A methionine in a loop lies at the heart of this site, with a second methionine close by and a stretch of exposed strand to one side. The target is an EfeO-type cupredoxin-like domain-containing protein from Armatimonadota, and the binder is a nanobody.

Target sequence: MRAPQAFLLAAFATAVAAGCKSEPVAASTTEGVQRATITIDGGKYTPNLITVQRGKPVALTFKGGQELGCGGTVVFKSLNQSKEVESGKSVTFTFTPDKAGEIPFTCGMDMYDGKVVVK

Starting nanobody: QVKLEESGGGSVQAGGSLRLSCAASGHLFGTIFMGWFRQVPGKEREGVARIKTSDGSTWYADSVRDRFTISQDNAKNTVYLQMNSLKLEDTAIYYCTLLQIDWDNDGRVYQVWGQGTQVTVSS

Numbering runs sequentially along each chain, not by an antibody scheme. All structures and outcomes here are computed, and no affinity is measured.

At the start, the binder's F33, F37, R50, T97 and L99 surround that methionine, the target's M109, while CDR3 follows the target's strand from N80 to E84. Each design makes one or two swaps in the template, meaning the best binder so far.

## Design 1: W103A and R108E

In CDR3, W103 lies across the target's S82, K83 and E84, and R108 rests against its N80. Following W103A and R108E, the binder is predicted to bind more weakly. No reliable pose emerges. Losing a broad aromatic surface could be responsible, as could reversing a charge, and the pair cannot be separated.

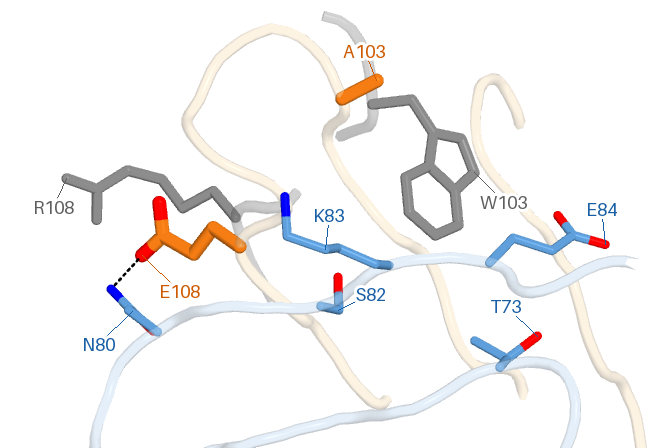
W103A and R108E beside the target's N80, S82, K83 and E84, with old side chains gray, new ones orange and target residues blue. Only one of the repeated predictions is pictured each time, with dashes for its possible hydrogen bonds; the discussion ignores those that don't recur across predictions.

## Design 2: R50D

R50, in CDR2, packs against the target's C70, M109 and M111. With R50D, modelled binding is weaker than the template's. The binder finds no dependable placement, perhaps because a short carboxylate is costly to bury beside methionines.

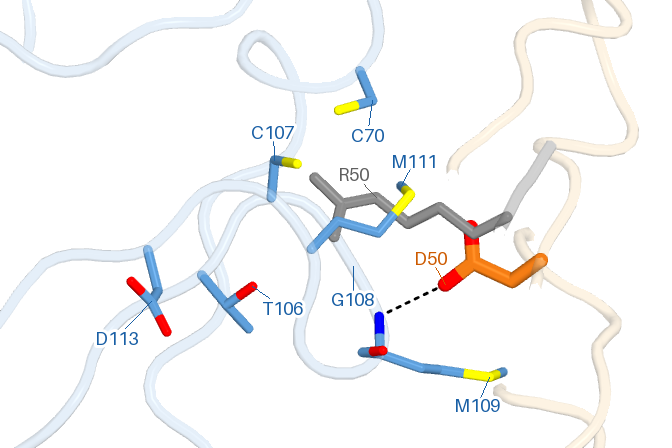
R50D with the target's C70, M109, M111 and D113.

## Design 3: S57Y

S57, also in CDR2, makes no lasting contact with the target. In silico, the S57Y variant's affinity declines. Its pose is uncertain, so contacts offer no explanation, though a bulky ring may simply lack room.

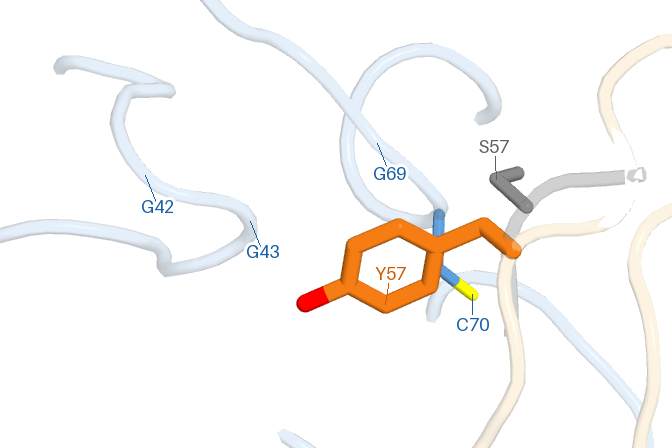
S57Y with the target's G42, G43, G69 and C70.

## Design 4: M34V

M34, in CDR1, only grazes the target's M109. Carrying M34V, the binder is predicted to bind better, and it becomes the template. Valine grazes M109 too, while the binder's W103 gains the target's T73 and its V109 leaves the target's V75. The benefit is probably indirect: a β-branched residue may steady the strand carrying the binder's F33.

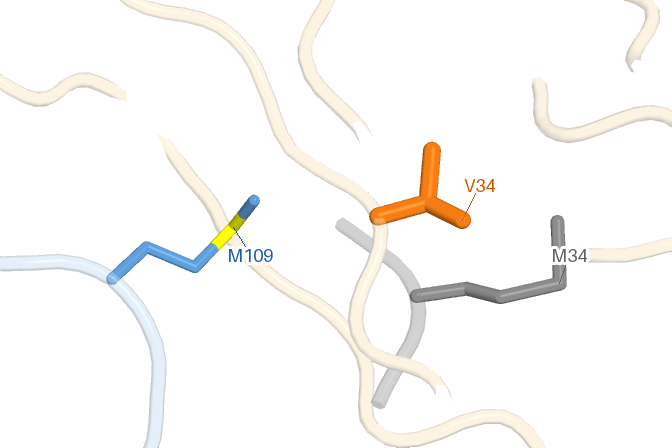
M34V next to the target's M109.

## Design 5: R50G and W59E

R50 now hydrogen-bonds to the backbone of the target's C107 and packs against its M109 and M111. W59, in CDR2, also covers M111. Following R50G and W59E, computed binding is greatly reduced. No convincing pose remains. Removing both large side chains may leave the methionines poorly covered in this template.

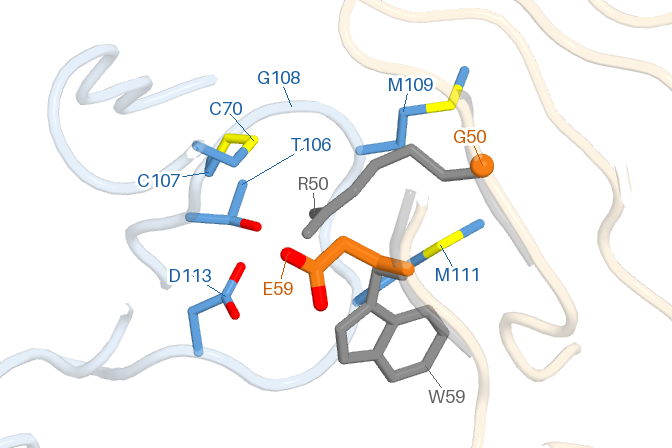
R50G and W59E, laid onto the earlier pose, with the target's C70, C107, M109 and M111.

## Design 6: L28I and R50G

L28, in CDR1, has no steady partner, while R50 holds the target's C107, M109 and M111. Following L28I and R50G, the binder is expected to bind about as strongly as before, and the template stays.

I28 makes no steady contact either, and G50 just brushes the methionines. The binder's V109 regains the target's V75, but its T97 and L99 leave the target's M109, and its K52 loses a hydrogen bond to the target's T73. The arginine appears dispensable here.

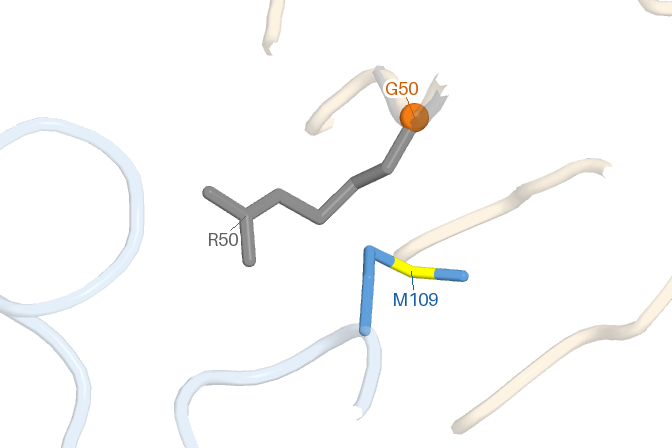
R50G near the target's M109, with the old binder laid onto the new pose.

## Design 7: D106N

D106, in CDR3, lightly touches the target's Q81 and S82. With D106N, predicted binding matches the template's, and the swap is not kept. Asparagine adds only a faint touch on the target's N80, suggesting that the charge matters little.

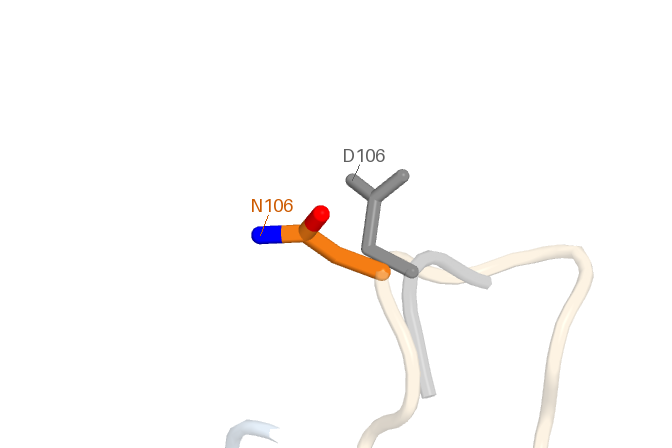
D106N, with no target residue close enough to draw.

## Design 8: F29S

F29, in CDR1, has no persistent target contact. In silico, the F29S variant's affinity falls below the template's. Serine has no such contact either, yet the binder's F33 loses the target's G108 and its Q111 stops packing against the target's K77. The phenylalanine may support the loop from within.

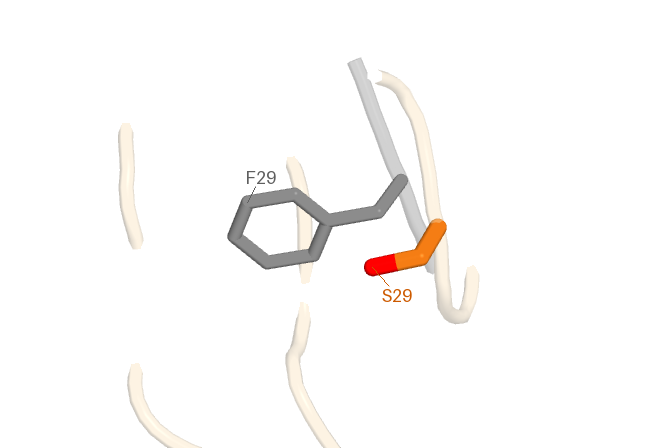
F29S, with no target residue near enough to show.

## Design 9: R50G and T97S

R50 contacts the target's C107, M109 and M111, and T97, at the base of CDR3, presses on M109. Carrying R50G and T97S, the binder is predicted to bind better and becomes the new template.

G50 scarcely reaches the methionines, and S97 has no steady contact. The binder's D106 gains a backbone-to-backbone hydrogen bond with the target's S82, its V109 meets the target's V75, and its Q111 bonds to the target's D110. The binder's K52, L99 and V109 give up contacts with the target's T73, M109 and N80, respectively. Extra room around M109 may let CDR3 settle along the strand. Since R50G was neutral alongside L28I, T97S probably contributes.

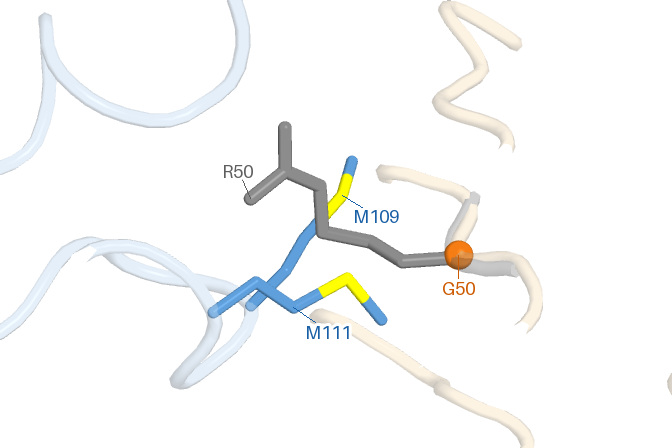
R50G near the target's M109 and M111, with the old binder laid onto the new pose.

## Design 10: D106N

D106 now pairs its backbone with that of the target's S82. Following D106N, modelled binding is essentially unaltered, and the template stands. Asparagine keeps the bond, as a main-chain interaction should allow, and the binder's W59 picks up the target's Y112 without evident benefit.

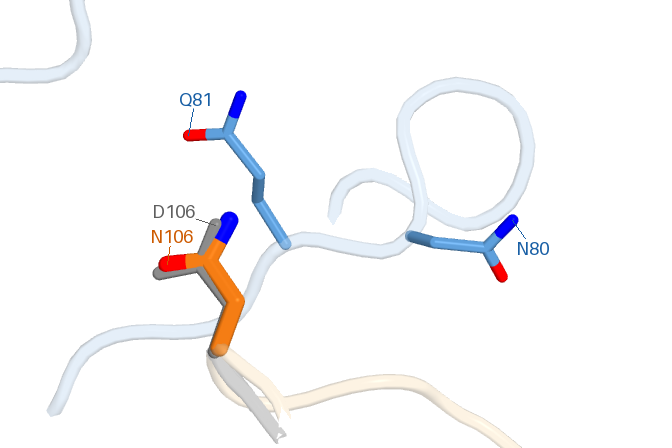
D106N beside the target's N80 and Q81.

## Design 11: G50F and V109S

G50 sits just off the target's methionines, and the binder's V109, in CDR3, packs against the target's V75. Following G50F and V109S, the binder is predicted to bind more weakly.

F50 reaches the target's C70, M109 and M111, but S109 only skims its V75 and K77, and the binder's Q111 loses the target's D110. Crowding at position 50 or the loss of hydrophobic packing on V75 could each be to blame.

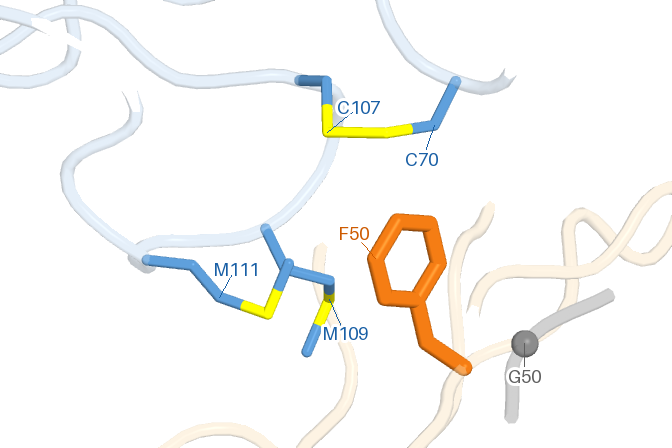
G50F among the target's C70, C107, M109 and M111.

## Design 12: G50S

G50 makes only glancing contact with the target's M109 and M111. With G50S, computed binding is far weaker than the template's.

Serine packs against both methionines, and the binder's F37 and L99 return to M109. However, the binder loses its backbone pairing from D106 to the target's S82, along with contacts to the target's V75 and D110. Even a small side chain may shift CDR3, though the contacts do not explain so large a drop.

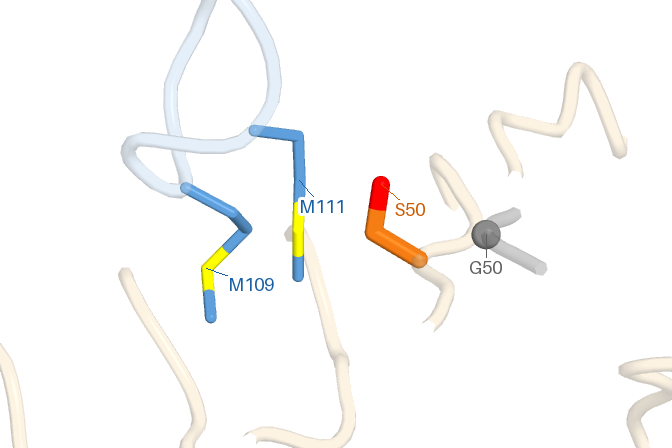
G50S beside the target's M109 and M111.

## Design 13: G50K

G50 again leaves the target's methionines almost untouched. In silico, the G50K variant's affinity declines relative to the template's.

Lysine packs against both, bonds to the backbone of the target's C107 and forms a salt bridge with its D113. Yet the binder's D106 again loses the target's S82, and its V109 leaves the target's V75. Good local chemistry seems not to repay the disturbance to CDR3.

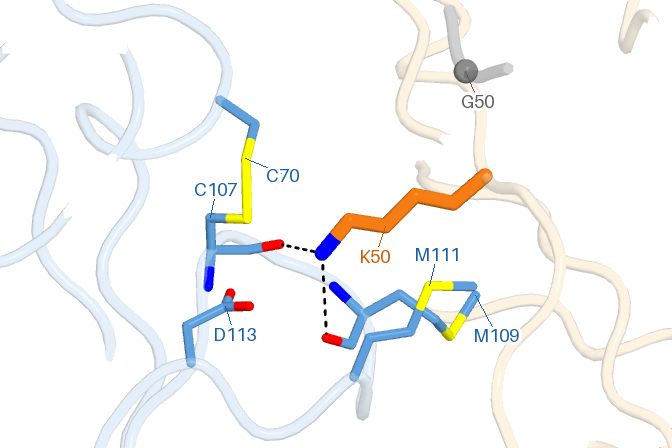
G50K with the target's C107, M109, M111 and D113.

## Design 14: W59E

W59 rests on the target's M111. Carrying W59E, the binder is predicted to bind better and takes over as the template.

Glutamate packs against the target's G69, C70, M109 and Y112, hydrogen-bonding to the C70 backbone and to Y112. These bonds plausibly outweigh the lost contacts of the binder's F37 and Q111 with the target's M111 and D110. Design 5, which fared far worse, differs only in retaining T97, so the gain appears to depend on T97S.

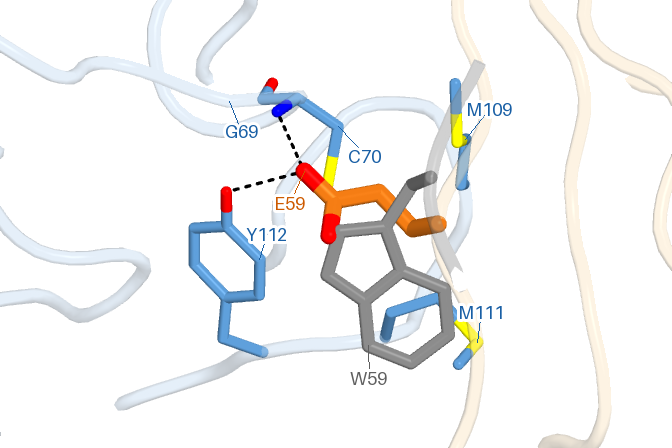
W59E among the target's G69, C70, M109, M111 and Y112.

## Design 15: K52Y and L99F

K52, in CDR2, forms a salt bridge with the target's E84, and L99, in CDR3, brushes its K77 and G108. Following K52Y and L99F, predicted binding is sharply reduced. No trustworthy pose is found. Tyrosine cannot form the salt bridge and phenylalanine may crowd the loop, but neither swap is tested alone.

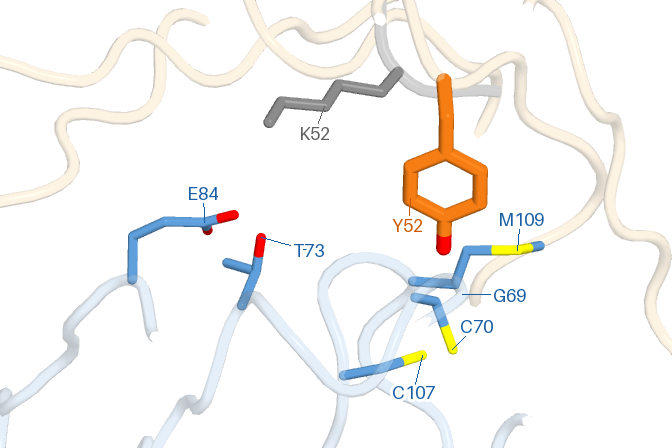
K52Y with the target's C70, T73, E84 and M109.

## What the target wants

The best binder is design 14, carrying M34V, R50G, T97S and W59E. It has a confidently modelled interface and is predicted to bind far better than the starting nanobody.

Final sequence: QVKLEESGGGSVQAGGSLRLSCAASGHLFGTIFVGWFRQVPGKEREGVAGIKTSDGSTEYADSVRDRFTISQDNAKNTVYLQMNSLKLEDTAIYYCSLLQIDWDNDGRVYQVWGQGTQVTVSS

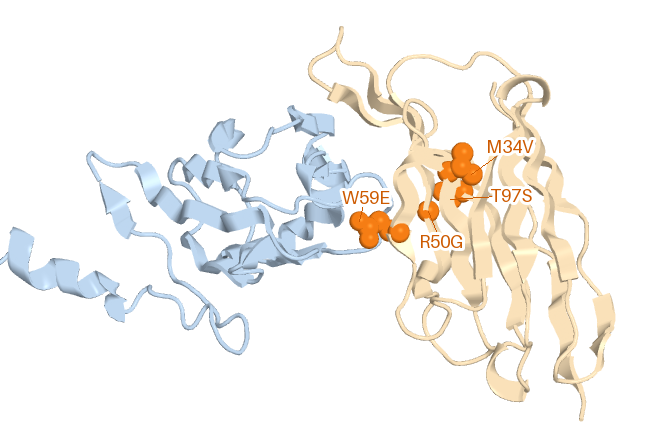
The final complex, target pale blue and binder pale orange, with side chains changed from the start as orange spheres.

Around the target's M109, the predictions favor room: glycine at binder position 50 together with serine at 97, supported by valine at 34. The binder's aromatic F33 covers M109 throughout the comparison of start and finish, though it is never swapped. With that room available, glutamate at 59 is favored for bonding to the target's C70 and Y112.

Along the target's strands, the favored binder pairs the backbone of D106 and G107 with the target's S82, and position 106 accepts aspartate or asparagine. It keeps aromatic W103 over the target's S82 to E84, R108 on its N80, hydrophobic V109 on its V75 and positive K52 opposite its E84. Those four side chains are tested only in paired swaps, so their individual worth is uncertain.

The predictions disfavor refilling position 50, placing tyrosine at 57, replacing F29 with serine, and combining G50 and E59 while T97 remains. Added contacts with the methionines appear to be a poor trade when they cost CDR3 its hold on the strands.